The starting design is an antibody Fv modelled against a DUF3572 domain-containing protein from Pseudorhodobacter sp. All structures and outcomes here are computed, so every effect on binding is a prediction, not a measurement.

Target: MAGEKTDKARKSAETLGAQAFSWVADDADRLNAFMAMTGASPADVVKNINSAAFLGTVLDYVLTEDALVMAFCDSCNLPYAAVLQARGALPGGETWNWT

Starting Fv: VH: QVQLQQSGAELARPGASVKLSCKASGYKSTYDIAQWLKQRPGQGLEWIGAILIFDGETKFTQKFKDKATLTADKSSTTAYMQLSSLASEDSAVYYCARRHITDPDTFYWGQGTTLTVSS VL: QAVVTQESALTTSPGETVTLTCRSSTGAVTTSNLANWVQEKPDHLFTGLIGGTSNRQPGVPARFSGSLIGDKAALIITGAQTEDEAIYFCALSYNNQFVFGGGTKLTVL

Predicted starting complex, target first:
């Protein structure tokens, strides 16, 4: 993907990723678990919050448990399949590892 | 602690089909990738293929594309492998190994299922 | 088709450091081959040890480590213990498919 034109799927995924981060950050336990999983400090979060790659890592956290996927999607009135689909449209998710 | 339970030993005749299962106990996720492996007596391991339980998408080694069919039951998080047109070379121990899609480094292994194909 | 090659057998003693290697027929092993190490103990008891070349699976003792050494993947056991006597398989990923080596039988005397 090059140039100024942004894939509609990529932009949708970035929006969903930002919603997921807001949801993660609204609960101290979720935020702490996310930072522990990724090794991110609060400074890393501030620096990278607009990065599509960072939003991919947020969705990776949400995907770690079915209960997290369901709770996030229910809070935003999203279908449960939306999280995995959005992950696939963000950096690092375009071709997932089968091994 | 996650434990994988595979179905019991199978005895089959040439030309038959058999369906093997792999079910997780403890915490389980529909975002697991279940992988299947074959080990013949005195041989190493062969990777057959994998399935994402959530949507049933699969990947196979070319050798096994016409031998194995992978399916999953999302509600029970159970993975299945059906082996068709059985021959003596299909006699082996078959393992499932599962990992979460977000954790490429952690695999849980089943105890294996022994398949014997004899006339 | 890629062939993955391991030592057939190695012998070590308790407390010694032993290195098991994993070679690819296609060239030097890189991190993109996602080297995996799996331990097999009697009665088909398989335990994952290392994934992604060097990432120790949770619960695996710290004496197990993985790396690239030269053009091979390596499993290093620092301070081997008698319970480490087992068969060790490596697997290398090619096109999102694992190819396994023949396994190394480690004897700890």
């Amino acid at each position: 993907m090059a140039g100024e034109k942004t894939d509609k799927a990529r932009k949708s995924a970035e929006t969903l990723g930002a919603q997921a981060f807001s949801w993660v950050a609204d609960d101290a336990d979720r935020l702490n678990a996310f930072m522990a999983m990724t090794g991110a400090s609060p400074a890393d979060v501030v620096k990278n919050i607009n990065s599509a790659a960072f939003l991919g890592t947020v969705l990776d956290y949400v995907l770690t448990e079915d209960a997290l996927v369901m709770a996030f999607c229910d809070s935003c009135n999203l279908p449960y399949a939306a999280v995995l689909q959005a992950r696939g449209a963000l950096p690092g998710g375009e071709t997932w590892n089968w091994t | 602690q996650v434990q994988l339970q595979q179905s019991g030993a199978e005895l089959a005749r040439p030309g038959a089909s058999v369906k093997l299962s792999c079910k997780a106990s403890g915490y389980k996720s529909t975002y697991d990738i279940a992988q299947w492996l074959k080990q013949r007596p005195g041989q190493g391991l062969e990777w057959i293929g994998a399935i994402l339980i959530f949507d049933g998408e699969t990947k196979f080694t070319q050798k096994f594309k016409d031998k194995a069919t992978l399916t999953a039951d999302k509600s029970s998080t159970t993975a299945y492998m059906q082996l068709s047109s059985l021959a003596s070379e299909d006699s082996a121990v078959y393992y499932c190994a599962r990992r979460h899609i977000t954790d490429p480094d952690t695999f849980y292994w089943g105890q294996g299922t022994t398949l014997t194909v004899s006339s | 088709q890629a062939v993955v090659t391991q030592e057939s057998a190695l012998t070590t003693s308790p407390g010694e450091t032993v290195t098991l290697t994993c070679r690819s027929s296609t060239g030097a092993v890189t991190t993109s081959n996602l080297a995996n190490w799996v331990q097999e103990k009697p009665d088909h008891l398989f335990t994952g040890l290392i994934g992604g070349t060097s990432n120790r699976q949770p619960g695996v003792p710290a004496r197990f480590s993985g790396s690239l050494i030269g053009d091979k993947a390596a499993l290093i056991i620092t301070g081997a213990q008698t319970e480490d006597e087992a068969i060790y398989f490596c697997a290398l990923s090619y096109n999102n498919q694992f190819v396994f080596g023949g396994g190394t039988k480690l004897t700890v005397l």

Numbering runs sequentially along each chain rather than by an antibody scheme. Binder residues carry HC (heavy chain) or LC (light chain), and unprefixed residues belong to the target.

The Fv sits across a helical surface and the target's terminal loop, Trp96 to Thr99. On the helices, HC Thr30 hydrogen-bonds to Asp66, HC Tyr31 lies against Leu63, Val69 and Leu84, and HC His100 bonds to the Leu63 backbone. In the loop, HC Ile101 meets Trp96, HC Ile33 and CDR-H2 surround Trp98, and CDR-L3 reaches Asn97, Trp98 and Thr99. Each design is built on the template, the best sequence so far, and compared with it.

## Design 1: HC S29G/I33P/H100F

With HC S29G/I33P/H100F in place, predicted binding falls sharply. In the template, HC Ser29 grazes Asp66, HC Ile33 rests on Trp98, and HC His100 bonds to the Leu63 backbone. The variant has no reliable pose. Glycine and proline could disturb CDR-H1, and phenylalanine cannot hydrogen-bond through its side chain, but these effects cannot be separated.

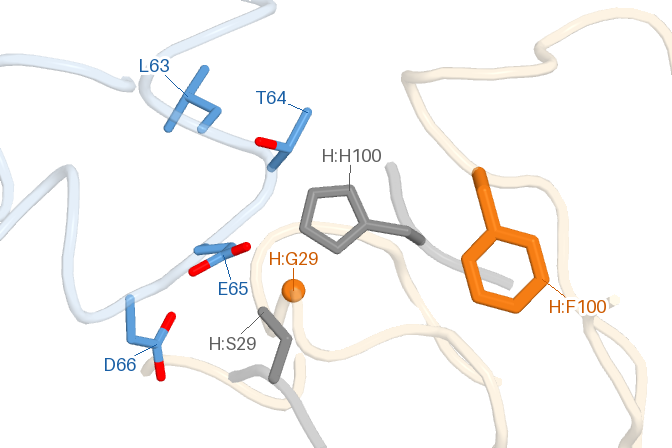
HC S29G and H100F near target Leu63, Thr64 and Asp66, with old side chains gray, new ones orange and target residues blue. Each close-up shows one of several predicted models, with close polar atoms joined by dashes; a bond that most other predictions lack is treated as absent in the text.

## Design 2: HC F54V/R99H and LC F98S

After HC F54V/R99H and LC F98S, predicted binding is better than the template's. HC Phe54 lay against Ala81 and Leu84, whereas valine only brushes Leu84. HC His99 keeps arginine's bond to the Asn97 backbone, loses the one to Thr99, and adds contact with Trp98. LC Ser98 still touches Thr99, while HC Pro104 and LC Leu34 now reach Asn97. Smaller side chains may let the terminal loop settle more closely. All three substitutions enter the template.

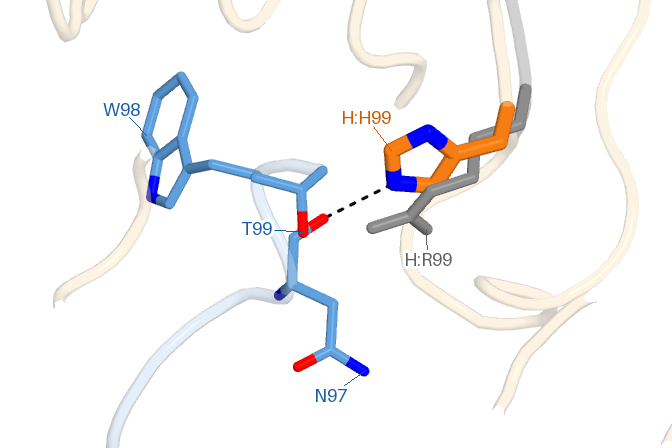
HC R99H beside target Asn97, Trp98 and Thr99.

## Design 3: HC E57V/K59H/T102Y

Modelled with the target, the HC E57V/K59H/T102Y variant appears to be a much weaker binder. HC Glu57 and HC Lys59 flank Trp98 in the template, probably using their long aliphatic stems, and HC Thr102 sits against Asp60. No dependable pose emerges, so both a poorer wall around the indole and crowding by tyrosine remain conjecture.

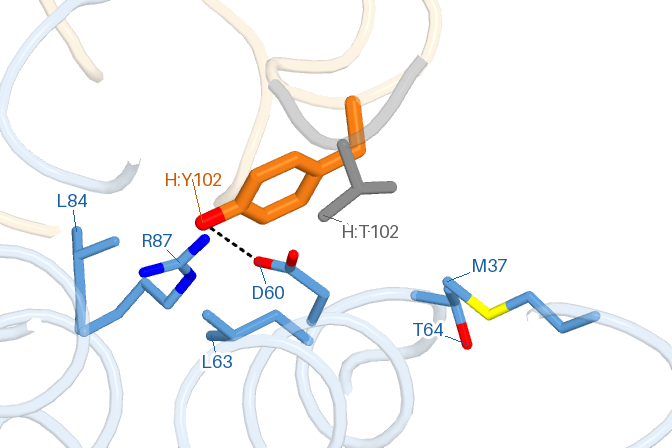
HC T102Y near target Asp60, Leu63 and Thr64.

## Design 4: HC I33V

With HC I33V, the target is predicted to be engaged less well than by the template. Valine still touches Trp98 and adds Trp96, but HC Leu52 and HC Glu57 switch from Trp98 to Trp96. LC Asn96 picks up Thr95, and LC Ser93 loses its hydrogen bond to Thr99. Removing one methylene seems enough to reseat the loop, suggesting that isoleucine's shape helps position Trp98.

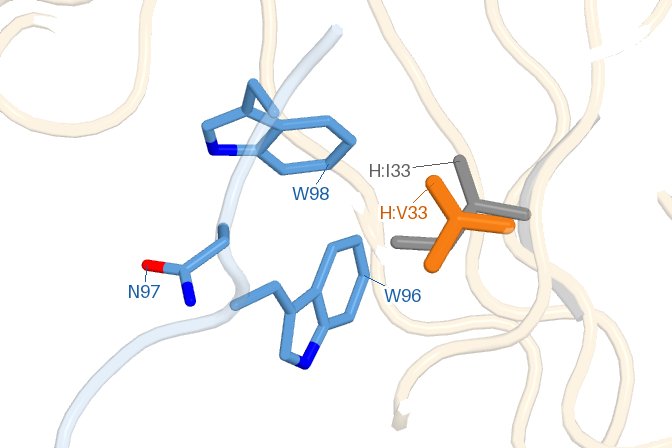
HC I33V beside target Trp96, Asn97 and Trp98.

## Design 5: LC S93D

Modelling suggests that LC S93D gains affinity for the target. Serine both touched Thr99 and hydrogen-bonded to it, while aspartate keeps only the packing contact in this model. The contacts therefore do not explain the gain. LC Asp93 joins the template.

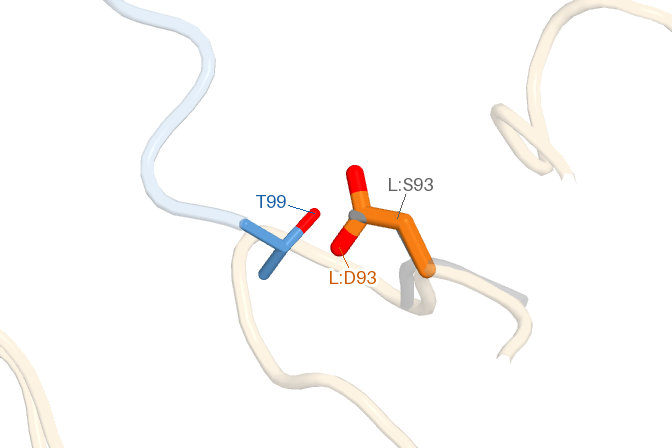
LC S93D beside target Thr99.

## Design 6: HC E57D/I101S

With HC E57D/I101S in place, computed binding drops steeply. HC Glu57 lies against Trp98 and HC Ile101 against Trp96 in the template, and the variant cannot be placed with confidence. Both substitutions remove nonpolar surface beside an indole, a plausible cost, though either could be responsible.

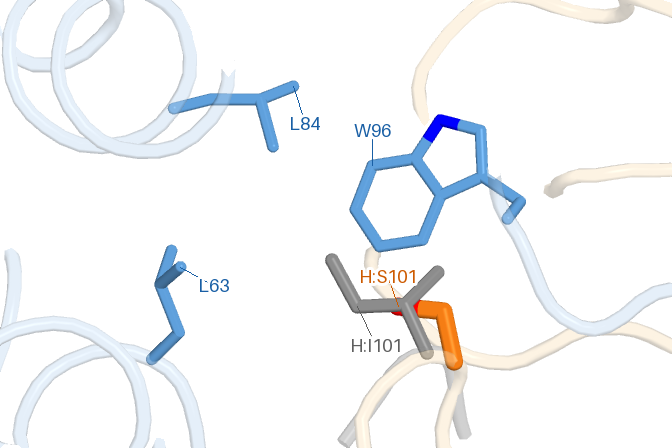
HC I101S near target Leu63, Leu84 and Trp96.

## Design 7: HC H99R

Predicted binding after HC H99R is worse than the template's. The restored arginine keeps the bond to the Asn97 backbone and also leans on that residue, but HC Gln35 loses its bond to the Thr99 backbone. This reversion isolates one substitution from design 2 and supports histidine in the present background, perhaps because its compact ring leaves room for the neighbouring bond.

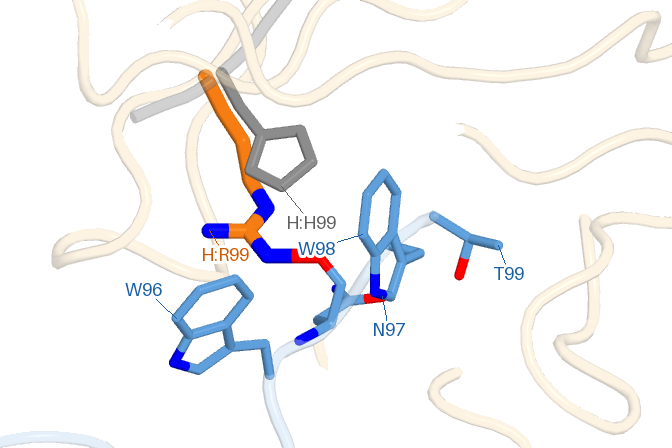
HC H99R beside target Asn97, Trp98 and Thr99.

## Design 8: LC D93T

In the modelled complex, the LC D93T variant seems no different as a binder. Threonine keeps the contact with Thr99 and adds a hydrogen bond, and HC His99 now touches Thr99 too. Serine also made such a bond yet trailed aspartate, so the bond alone does not account for the preferences here. The template keeps LC Asp93.

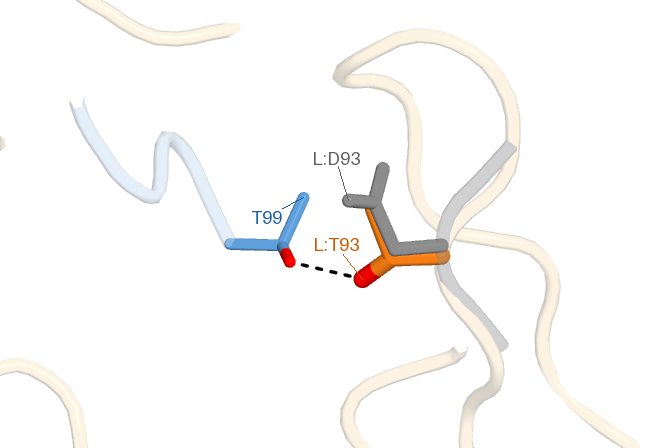
LC D93T beside target Thr99.

## Design 9: HC F107K and LC N96S

With HC F107K and LC N96S, the target is predicted to be engaged better than by the template. HC Phe107 packed against Thr99, which lysine scarcely reaches, and LC Ser96 touches Trp98 as asparagine did. Lysine might complement the carboxylate at the end of the modelled target chain, but no such pairing is seen, and the contacts leave the gain unexplained. Both substitutions are carried forward.

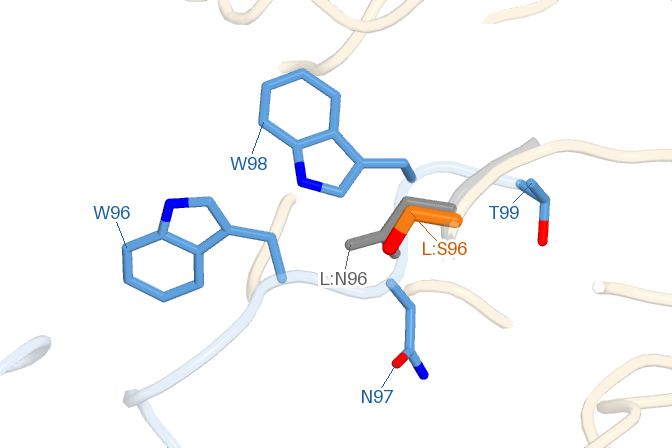
LC N96S near target Trp96, Asn97, Trp98 and Thr99.

## Design 10: HC Y31F/L52F and LC Q97V

Modelling suggests that HC Y31F/L52F with LC Q97V loses a great deal of affinity. HC Phe31 keeps Val69 but trades tyrosine's Leu63 and Leu84 for Asp66, Met70 and Tyr80. HC Phe52 retains Trp98 and adds Tyr80 and Ala81, while LC position 97 only skims Thr99 before and after. HC His99 gains Thr99, and HC Thr30 stops packing against Asp66. The binder appears to have shifted on the helices into a poorer fit, though no single substitution can be blamed.

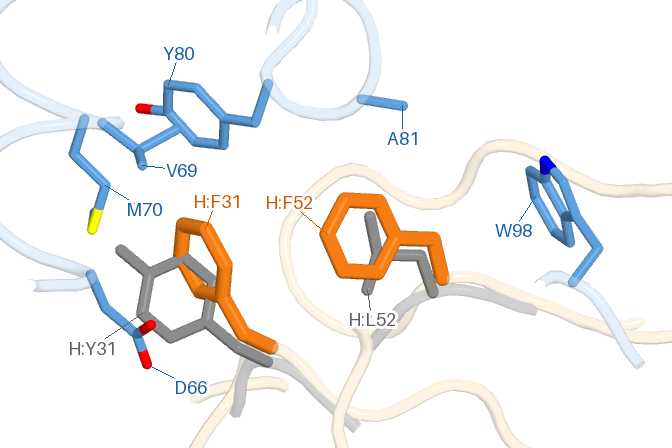
HC Y31F and L52F near target Asp66, Val69, Met70, Tyr80, Ala81 and Trp98, with the old binder laid onto the new pose.

## Design 11: LC S96I

With LC S96I in place, predicted binding stays level. Isoleucine contacts Trp98 just as serine does, so extra hydrophobic bulk apparently fits here without adding anything. LC Ser96 stays.

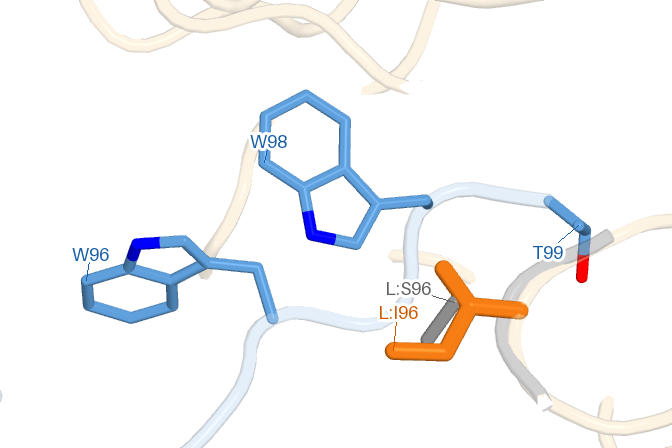
LC S96I near target Trp96, Trp98 and Thr99.

## Design 12: LC S96D/S98W

After LC S96D/S98W, computed binding is worse than the template's. The new side chains keep the serines' respective contacts with Trp98 and Thr99. HC His99 also gains Thr99, and HC His100 bonds to the Thr64 backbone, so lost contacts are not the explanation. Charge beside the indole or bulk beside Thr99 could be the cost.

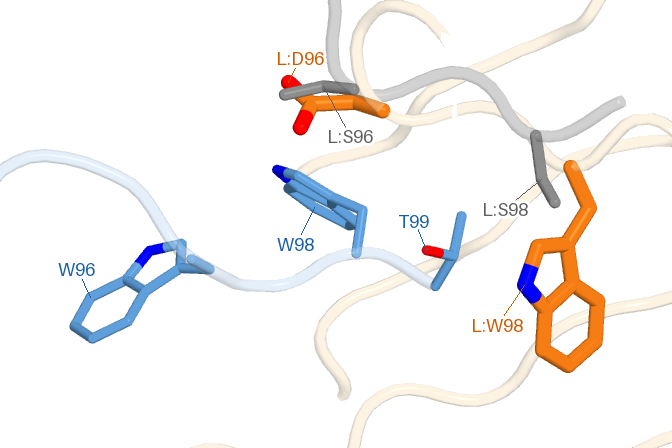
LC S96D and S98W near target Trp96, Trp98 and Thr99.

## Design 13: HC T102P

The modelled HC T102P variant appears to be a weaker binder. Proline keeps threonine's contact with Asp60 and adds Leu63, but CDR-H1 rearranges its contacts. HC Lys28 now touches Glu65 and forms a backbone-to-backbone bond with Asp66, while HC Ser29 trades its bond to Asp66 for one to the Leu63 backbone. Proline lacks both a hydroxyl and an amide hydrogen and restricts the backbone, which may alter how the Fv sits on the helices.

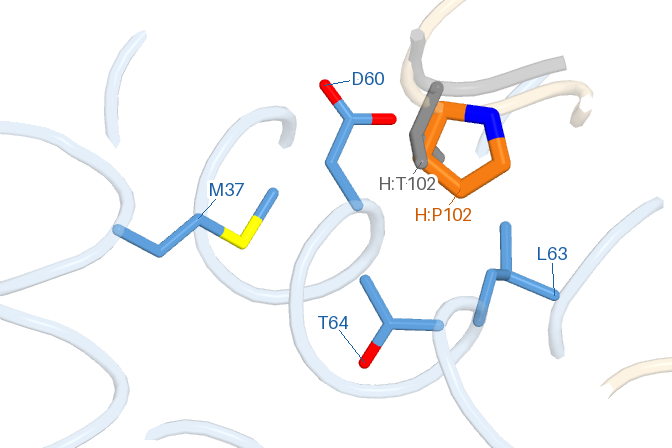
HC T102P near target Met37, Asp60, Leu63 and Thr64.

## Design 14: HC I33W/T102I

With HC I33W/T102I, predicted engagement of the target is far poorer than the template's. HC Trp33 adds Trp96 to the existing Trp98 contact, and HC Ile102 adds Thr64 to Asp60. Meanwhile HC Leu52 and HC Glu57 lose Trp98, and HC Gln35 loses its bond to the Thr99 backbone. The loss around Trp98 echoes HC I33V and suggests that position 33 needs a close size match, although HC T102I may contribute.

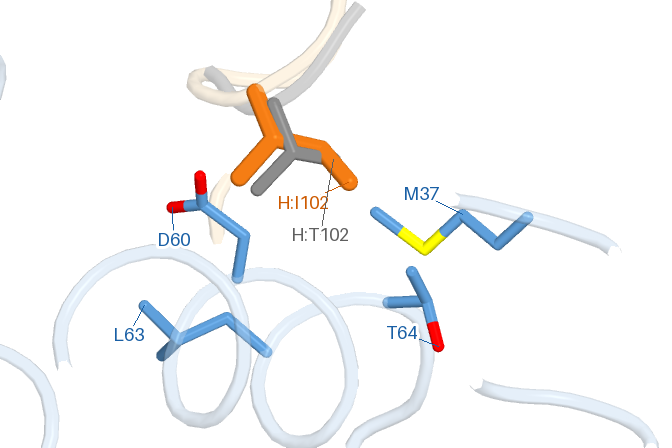
HC T102I near target Met37, Asp60, Leu63 and Thr64.

## Design 15: HC L52M

Modelling suggests that HC L52M retains the template's affinity. Methionine keeps leucine's contact with Trp98 and also reaches Trp96. A flexible side chain of similar size seems to serve equally well, and HC Leu52 stays.

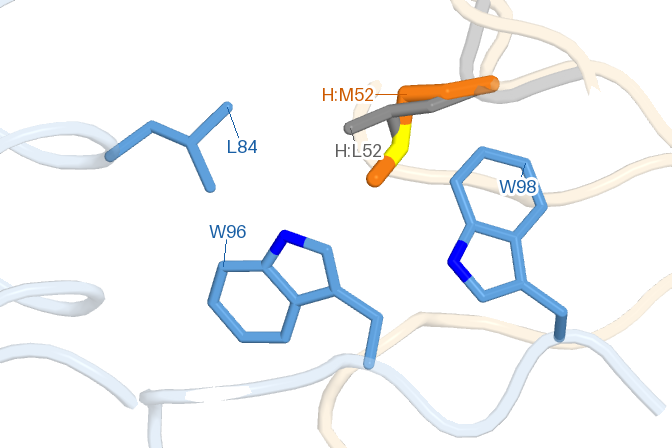
HC L52M near target Leu84, Trp96 and Trp98.

## What the target wants

The best sequence is design 9, which carries HC F54V/R99H/F107K and LC S93D/N96S/F98S. Its predicted binding is far better than that of the start, and its interface is modelled with confidence.

Final Fv: VH: QVQLQQSGAELARPGASVKLSCKASGYKSTYDIAQWLKQRPGQGLEWIGAILIVDGETKFTQKFKDKATLTADKSSTTAYMQLSSLASEDSAVYYCARHHITDPDTKYWGQGTTLTVSS VL: QAVVTQESALTTSPGETVTLTCRSSTGAVTTSNLANWVQEKPDHLFTGLIGGTSNRQPGVPARFSGSLIGDKAALIITGAQTEDEAIYFCALDYNSQSVFGGGTKLTVL

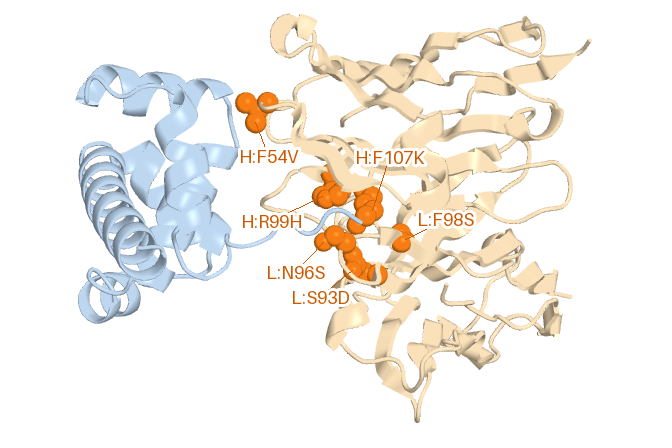
The final complex, with the target pale blue, the binder pale orange and side chains that differ from the start shown as orange spheres.

The predictions favor a closely fitted cradle for the terminal loop. Trp98 is best served by HC Ile33, leucine or methionine at HC 52, and the long side chains of HC Glu57 and HC Lys59, while aliphatic HC Ile101 meets Trp96. The loop's backbone takes hydrogen bonds from HC Gln35 and HC His99, with histidine preferred to arginine. Beside Thr99, aspartate or threonine suits LC 93, and the final model does show LC Asp93 hydrogen-bonding to it. Serine or isoleucine serves at LC 96. HC Val54, HC Lys107 and LC Ser98 belong to the favored combination but were never tested alone.

On the helices, the favored arrangement has the small hydroxyl-bearing HC Ser29 and HC Thr30 bonding to Asp66, HC Tyr31 covering Leu63, Val69 and Leu84, HC His100 bonding to the Leu63 backbone, and HC Thr102 beside Asp60.

The models argue against valine at HC 33, arginine at HC 99 and proline at HC 102. Combined substitutions also cast suspicion on bulkier residues at HC 33, HC 102 and LC 98, and on trimming the side chains around the two tryptophans. Added contacts often accompany weaker predicted binding, so the predictions favor keeping Trp98 seated and the loop's backbone bonds intact over simply touching more of the target.